# Fitting a helical minibinder against a surface of loops

How can a helix grip a surface built mostly from loops? Prolines, glycines and aliphatic side chains give a partner little charge to pair with, leaving shape and the polar groups of the backbone. That was the problem posed by this site on a CBM6 domain-containing protein from Cyanophyceae. The structures and effects described here came from a predictive model, and binding was never measured.

The target, possibly a single domain of the protein: MLKQIGSVMLVSAIALITSPANAQTCAALPVVGGSGARVQKTVSPPGAGPVVRDNWNTDFSVGRQGYRSYVATITPKNSGTYTILMNLKYSNDSVDKVFDEKVVLKQGQPYRIQGTTRIGSTPYQVNLSVGGVEAIGNTYVASVAGCR

The starting minibinder, 83 residues long: VDVEGMTQAEFEALIASLDTDGLLDLIEETLNEGPSTQIVFDRLGQLKAAVNELGNLTEDQARKFAELKDRFVADLEAWMASQ

The two are predicted to dock like this:
Amino acid sequence: MLKQIGSVMLVSAIALITSPANAQTCAALPVVGGSGARVQKTVSPPGAGPVVRDNWNTDFSVGRQGYRSYVATITPKNSGTYTILMNLKYSNDSVDKVFDEKVVLKQGQPYRIQGTTRIGSTPYQVNLSVGGVEAIGNTYVASVAGCR
Amino acid sequence: VDVEGMTQAEFEALIASLDTDGLLDLIEETLNEGPSTQIVFDRLGQLKAAVNELGNLTEDQARKFAELKDRFVADLEAWMASQ
Repeated sequence: MLKQIGSVMLVSAIALITSPANAQTCAALPVVGGSGARVQKTVSPPGAGPVVRDNWNTDFSVGRQGYRSYVATITPKNSGTYTILMNLKYSNDSVDKVFDEKVVLKQGQPYRIQGTTRIGSTPYQVNLSVGGVEAIGNTYVASVAGCR
Repeated sequence: VDVEGMTQAEFEALIASLDTDGLLDLIEETLNEGPSTQIVFDRLGQLKAAVNELGNLTEDQARKFAELKDRFVADLEAWMASQ
């Protein structure tokens, strides 16, 4: 839950709002516990026991505005196999896992994941987990946008 | 070489100074010393990423790298179980 606290490699607050598709309107979501809407992380070893924490999880705040979908963009600085999960977190402690796969990413090539919200509900956070033993030591940049 | 005792900037400079064989030798040396801290496993991961970034491994280098990655996973799993 608080695994992100243990890993702060670099936070860049450069990009503001992008429109990735024709007609679709998207807004970058702020990083919880950081500044701006992007993170750069080097994948840590996995967490172990009560004291050893990993940096695989990043939370993004949805705020009050509702979106139809959420798009994560992951740009690897190192090619390799990444284990990626994306979860939509709702205030009733429920979670929708909208992505859970091992993905081969190529250096510099953005990879996008889309998840859609429940009908009648708005998540308060998007959790993006980027890790896996094969990716330990790899660096990536990630952001999440809410789209209508 | 003591990959735990240097700063991150020193470690990055060391990585930049090594060719593929140097990186593989450093991975092997570090594994032979018996990794036991999270920072050493993190730095082994960064050495692995550096080998991948250089690419163009010979057949012998690729075989050695595959063996070292297997050793890394085994040591990591043992360390995690001990925490």

The binder presented its third and fourth helices. From helix 3, Lys48 hydrogen-bonded to the backbone of target Ile136, and Ala49 rested on target Gly137. From helix 4, Phe72, Val73, Leu76 and Met80 covered target Pro46, Val133 and Ile136.

Each design was built from the best so far, the working design, and compared with it. Residues belong to the binder unless labelled as the target's.

## 1. p.Phe72Ile

We begin on helix 4, where isoleucine replaced Phe72, whose ring lay against target Ile136. The result was a large predicted loss. Ile72 only grazed that residue, although Leu76 now reached it. The shorter, branched side chain probably could not cover what the ring had covered.

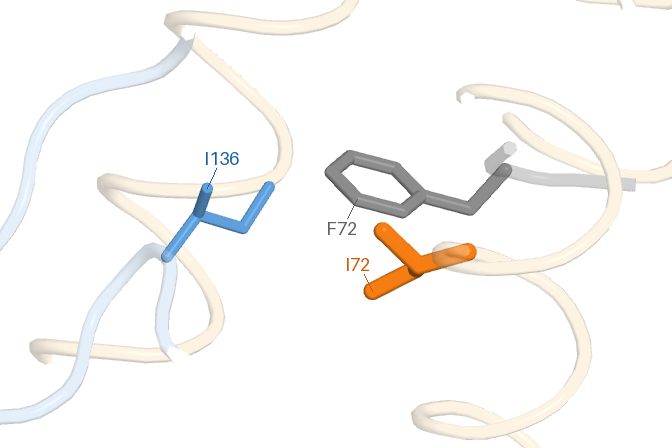
The p.Phe72Ile substitution beside target Ile136, with the old side chain gray, the new one orange and the target blue. Each close-up shows one of several predicted models, with close polar atoms joined by dashes; the text follows the consensus of the predictions, so the two can differ.

## 2. p.Met80Trp

Further along helix 4, Met80 leaned on target Pro46 and was exchanged for tryptophan. This design scored far below the working design. Trp80 still met the proline, so the contacts did not explain the drop; perhaps a rigid indole fitted less easily than flexible methionine.

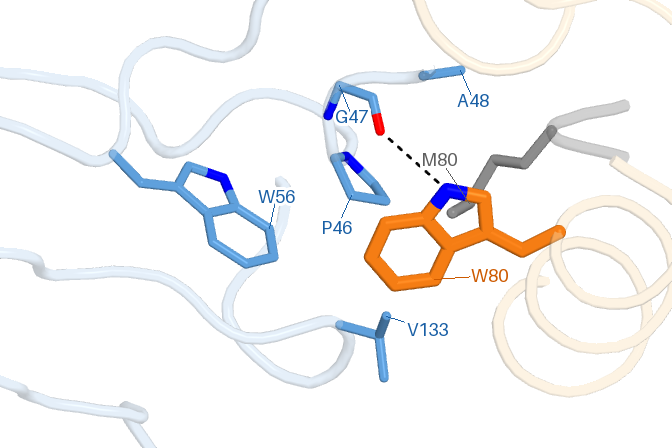
Here p.Met80Trp appears with target Pro46, Gly47, Ala48, Trp56 and Val133.

## 3. p.Ala49Val and p.Leu76Tyr

Next, both helices changed: Ala49, over target Gly137, became valine, and Leu76, against target Pro46 and Val133, became tyrosine. The pair came out far behind in the prediction. Both positions kept their partners, and Tyr76 added target Ile136. Crowding was plausible, but neither substitution could be singled out.

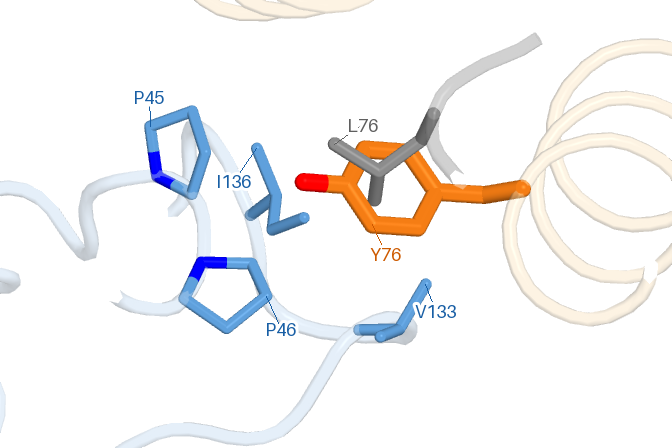
The p.Leu76Tyr substitution among target Pro45, Pro46, Val133 and Ile136.

## 4. p.Gly45Phe and p.Met80Thr

Gly45 on helix 3, which skimmed target Ile136 and Gly137, became phenylalanine, while Met80, on target Pro46, became threonine. The design ranked far worse, and the model could not place the binder reliably. A ring may have lacked room at position 45, though the threonine could also have contributed.

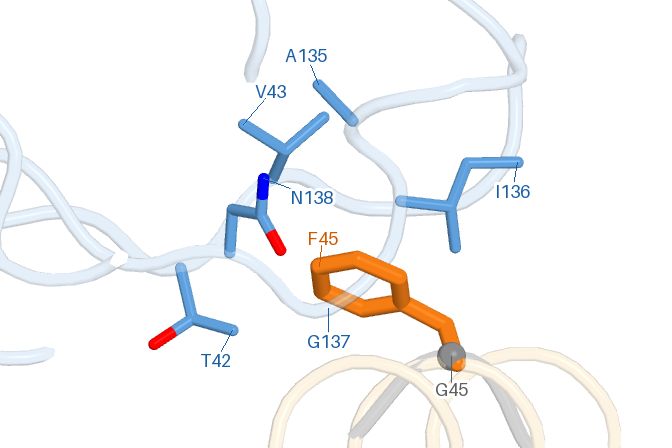
The p.Gly45Phe variant laid onto the earlier pose, near target Ala135, Ile136 and Gly137.

## 5. p.Asp42Asn and p.Trp79Phe

On helix 3, Asp42 brushed target Pro45 and became asparagine. On helix 4, Trp79 had no consistent partner and became phenylalanine. The prediction hardly moved, and neither substitution was kept. Asn42 settled against target Pro45 and Gln46 reached target Gly137, a reminder that added contacts need not improve a design.

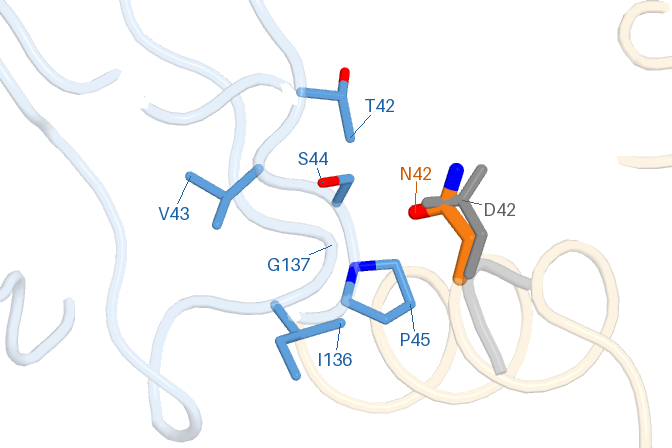
A view of p.Asp42Asn with target residues including Thr42, Ser44 and Pro45.

## 6. p.Gly45His

What about changing Gly45 alone? Histidine took its place at the edge of target Ile136 and Gly137. This was expected to hurt badly, and no dependable binding arrangement emerged. Together with the phenylalanine design, it suggested that helix 3 passed too close to the target here to admit a ring.

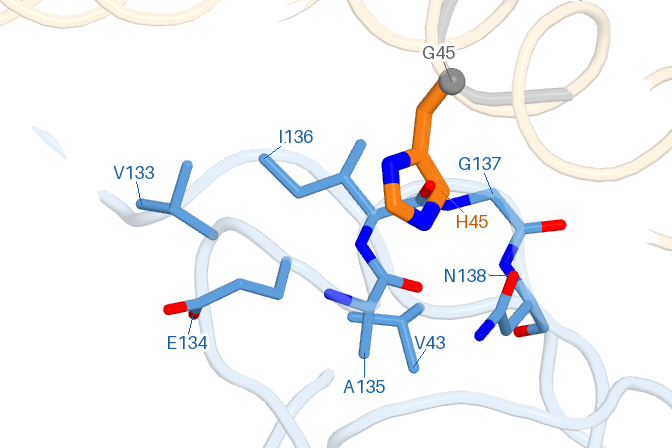
The p.Gly45His variant superimposed on the earlier pose, near target Ile136, Gly137 and Asn138.

## 7. p.Met80Tyr

Back at target Pro46, Met80 gave way to tyrosine. The design scored below the working design. Tyr80 preserved the proline contact, as tryptophan had. Both aromatics may have been awkward fits, with the smaller ring costing less.

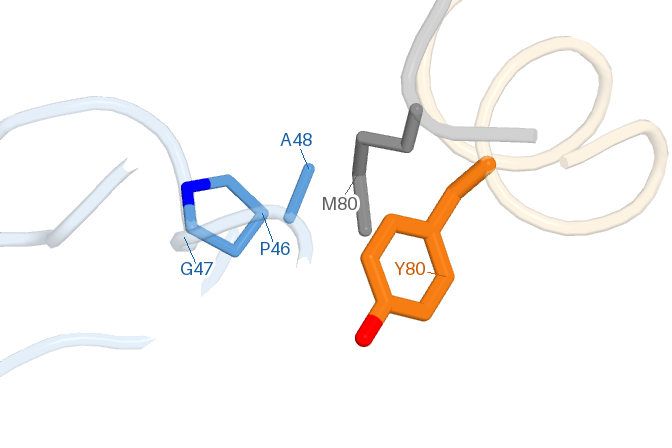
The p.Met80Tyr substitution alongside target Pro46, Gly47 and Ala48.

## 8. p.Leu76Pro

Leu76, which bridged target Pro46 and Val133 from helix 4, became proline. A steep predicted loss followed, and the binder's placement became uncertain. Proline lacks the amide hydrogen that helical bonding requires, so it probably disturbed the helix while also removing leucine's nonpolar reach.

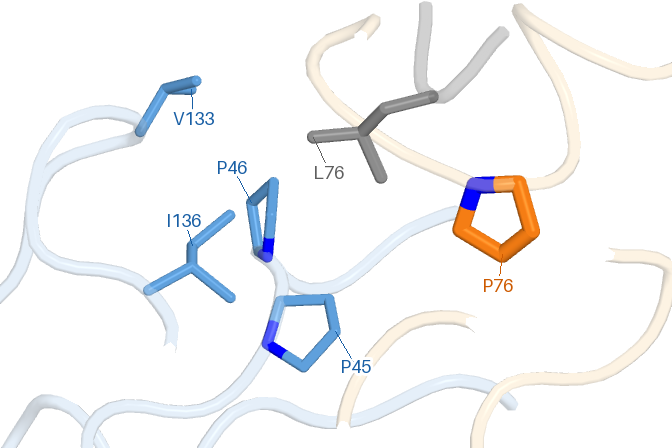
The p.Leu76Pro variant overlaid on the earlier pose, with target Pro45, Pro46, Val133 and Ile136.

## 9. p.Trp79Met

Methionine replaced Trp79, a helix 4 residue with no lasting hold on the target. The design came out about level and was not carried forward. Met79 found no regular partner either, so this position apparently contributed little in the starting design.

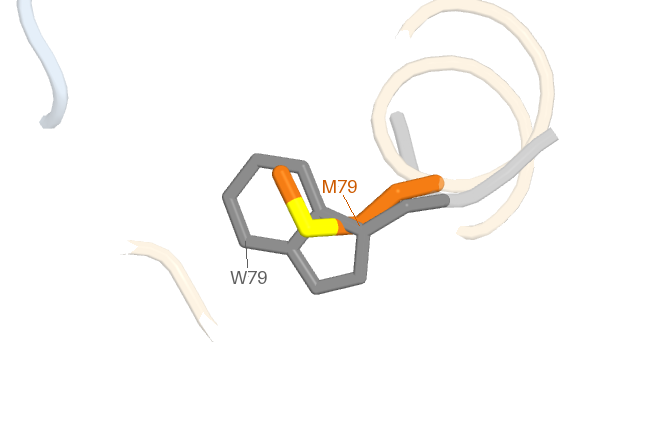
The p.Trp79Met substitution, with the old binder laid onto the new pose and no target residue near enough to draw.

## 10. p.Phe72Met

Phe72, the ring against target Ile136, now became methionine. This ranked worse. Met72 made no sustained contact, while Lys48 leaned onto target Ile136 and Trp79 onto target Ala48. Since isoleucine had also fallen short, hydrophobicity alone seemed insufficient, and the ring's shape probably mattered.

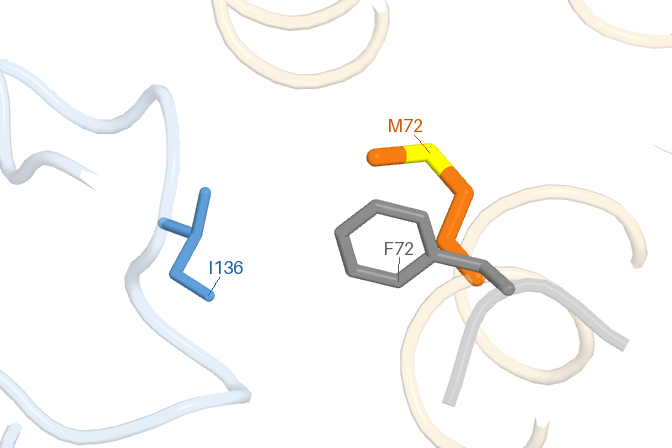
A close view of p.Phe72Met and target Ile136.

## 11. p.Phe41Glu and p.Ala49Ser

Helix 3 was made more polar, with glutamate replacing Phe41, which grazed target Pro45, and serine replacing Ala49, on target Gly137. Together they were expected to hurt considerably. Those contacts persisted, and Lys48 added packing against target Ile136, leaving the loss unexplained. Shielding polar groups from water was one possible cost.

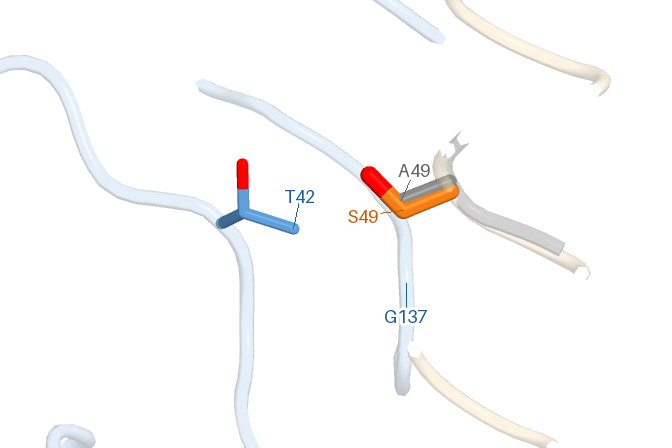
The p.Ala49Ser substitution by target Thr42 and Gly137, with the old binder laid onto the new pose.

## 12. p.Gln46Met and p.Met80Gln

Gln46 on helix 3, without a stable target partner, became methionine, and Met80, against target Pro46, became glutamine. The pair came out ahead in the prediction, and both entered the working design.

Gln80 hydrogen-bonded to the backbone of target Gly47 and lay against target Ala48, which Trp79 also reached. Gln38 gained a hydrogen bond to the backbone of target Pro46 and contact with target Arg53. Met46 remained unengaged. An amide plausibly suited the loop's exposed backbone, but neither substitution was tested alone.

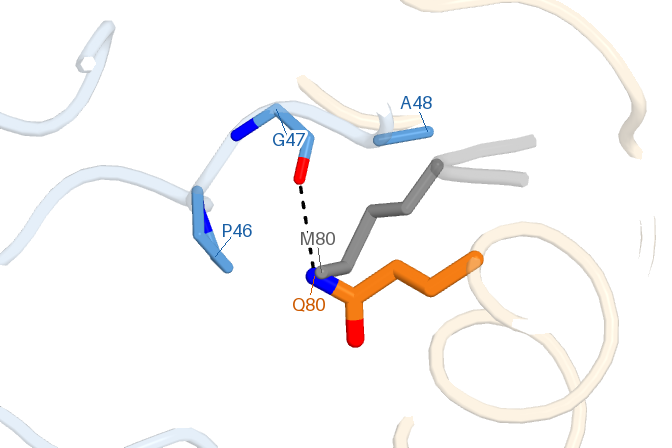
The p.Met80Gln substitution next to target Pro46, Gly47 and Ala48.

## 13. p.Val51Ile and p.Asn56Gly

Neither Val51 on helix 3 nor Asn56 in the following loop consistently touched the target. With isoleucine and glycine in their respective places, the design scored far below the new working design.

Both positions stayed out of contact. Elsewhere, Glu77 reached target Val133, but Gln38 let go of target Pro46 and Arg53, and Trp79 of target Ala48. Altered internal packing or a looser loop may have shifted the helices.

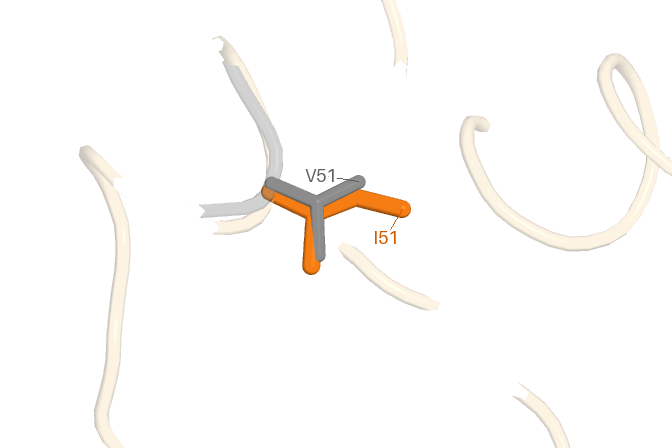
The p.Val51Ile substitution, with no target residue close enough to appear.

## 14. p.Lys48Ile

Lys48 on helix 3, hydrogen-bonded to the backbone of target Ile136, was changed to isoleucine. This brought a predicted gain and joined the working design. Ile48 lacked that bond and only brushed target Ile136 and Gly137, so contacts did not account for the improvement. Perhaps holding a charged, flexible lysine beside a nonpolar patch had cost more than its bond repaid.

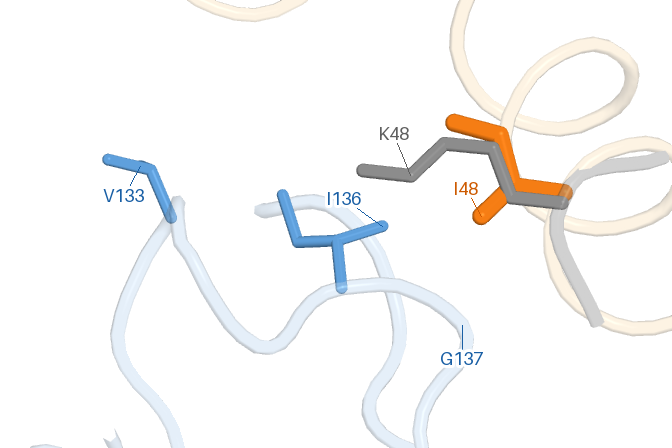
Here p.Lys48Ile is drawn with target Val133, Ile136 and Gly137.

## 15. p.Ala49Thr

Next door, Ala49, resting on target Gly137, became threonine. The ranking was essentially unchanged, and alanine stayed. Thr49 met target Thr42 instead, while binder Asp42 formed a salt bridge with target Arg53. A small branched residue could apparently fit here, which cautioned against blaming valine's size alone in design 3.

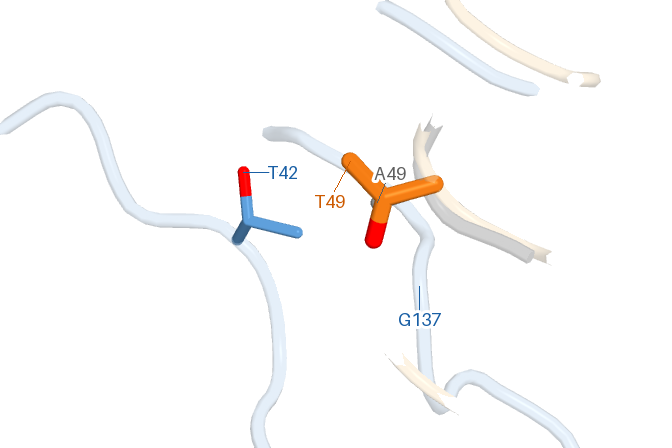
The p.Ala49Thr substitution near target Thr42 and Gly137.

## 16. p.Asp42Glu and p.Gln80Trp

Asp42, lightly touching target Pro45, was lengthened to glutamate. Gln80, bonded to target Gly47 and lying on target Ala48, became tryptophan. The combination fell far behind in the prediction.

Glu42 still only skimmed its proline. Trp80 sat on target Pro46 without the backbone bond, Trp79 lost target Gly47, and Gln38 picked up target Val52. Tryptophan was the likelier cause, given design 2, though glutamate could not be cleared.

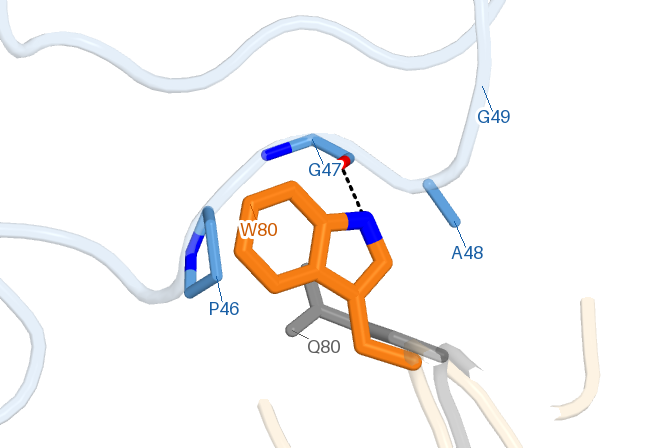
A view of p.Gln80Trp with target Pro46, Gly47, Ala48 and Gly49.

## 17. p.Gln83Ser

The binder's terminal residue, Gln83, lay against target Ala48 and was shortened to serine. This produced neither a clear predicted gain nor a loss, so glutamine remained. Ser83 scarcely reached the alanine, suggesting that this contact beyond the helix mattered little.

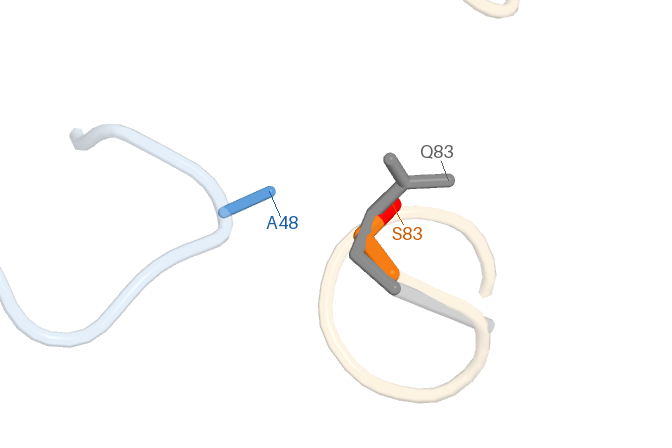
The p.Gln83Ser substitution beside target Ala48.

## 18. p.Phe41Ile and p.Ala49Leu

On helix 3, isoleucine replaced Phe41, at the fringe of target Pro45, and leucine replaced Ala49, over target Gly137. The design ranked far worse, with no trustworthy placement on the target. Leucine may have overfilled a space that admitted threonine, or losing the phenylalanine may have unsettled the binder.

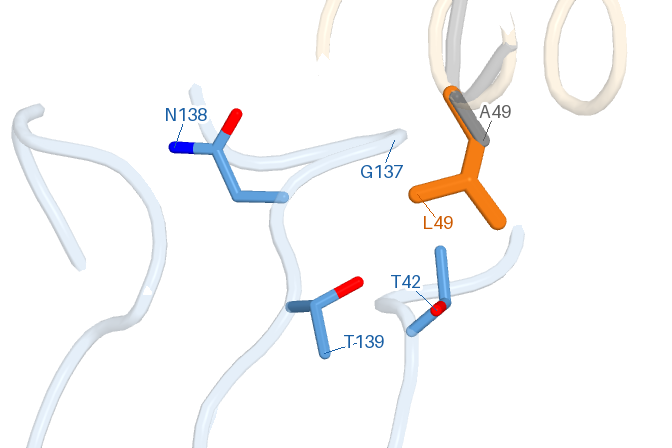
The p.Ala49Leu variant laid onto the earlier pose, with target Thr42, Gly137, Asn138 and Thr139.

## 19. p.Val73Leu

Val73 on helix 4, in contact with target Val133, became leucine. The substitution was expected to hurt. Leu73 kept that partner, but Leu76 lost it, and Gln38 lost its bond to the backbone of target Pro46. The longer side chain probably nudged the interface out of register.

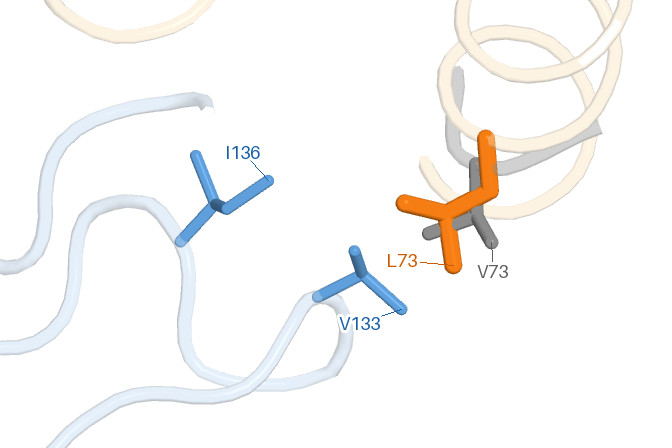
The p.Val73Leu substitution with target Val133 and Ile136.

## What this target wants from a binder

The best overall was design 14, carrying p.Gln46Met, p.Lys48Ile and p.Met80Gln. It ranked far better than the start, and its interface was predicted with confidence.

Its sequence: VDVEGMTQAEFEALIASLDTDGLLDLIEETLNEGPSTQIVFDRLGMLIAAVNELGNLTEDQARKFAELKDRFVADLEAWQASQ

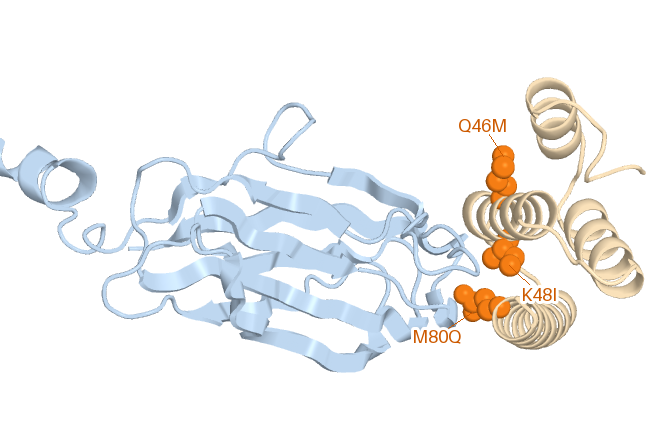
The final complex, with the target pale blue, the binder pale orange and side chains that differ from the start as orange spheres.

The predictions favored a closely fitted nonpolar face on helix 4: aromatic Phe72 on target Ile136, compact Val73 on target Val133, and Leu76 spanning target Pro46 and Val133. Beside it, they favored amides that met the target's backbone, with Gln80 bonding to target Gly47 and Gln38 to target Pro46. Asn52 likewise bonded to the backbone of target Gly137, as well as to target Asn138, and touched target Asn78. Gln38 and Asn52 were never varied, and Gln80 arrived with Met46, so their individual worth remained uncertain. Trp79 and Gln83 lined the edge at target Ala48.

On helix 3, the predictions preferred glycine at 45, isoleucine over lysine at 48, and alanine or threonine at 49. They argued against rings at 45 and 80, proline at 76, a longer side chain at 73 and giving up the ring at 72, and they called for care even at positions that did not touch the target.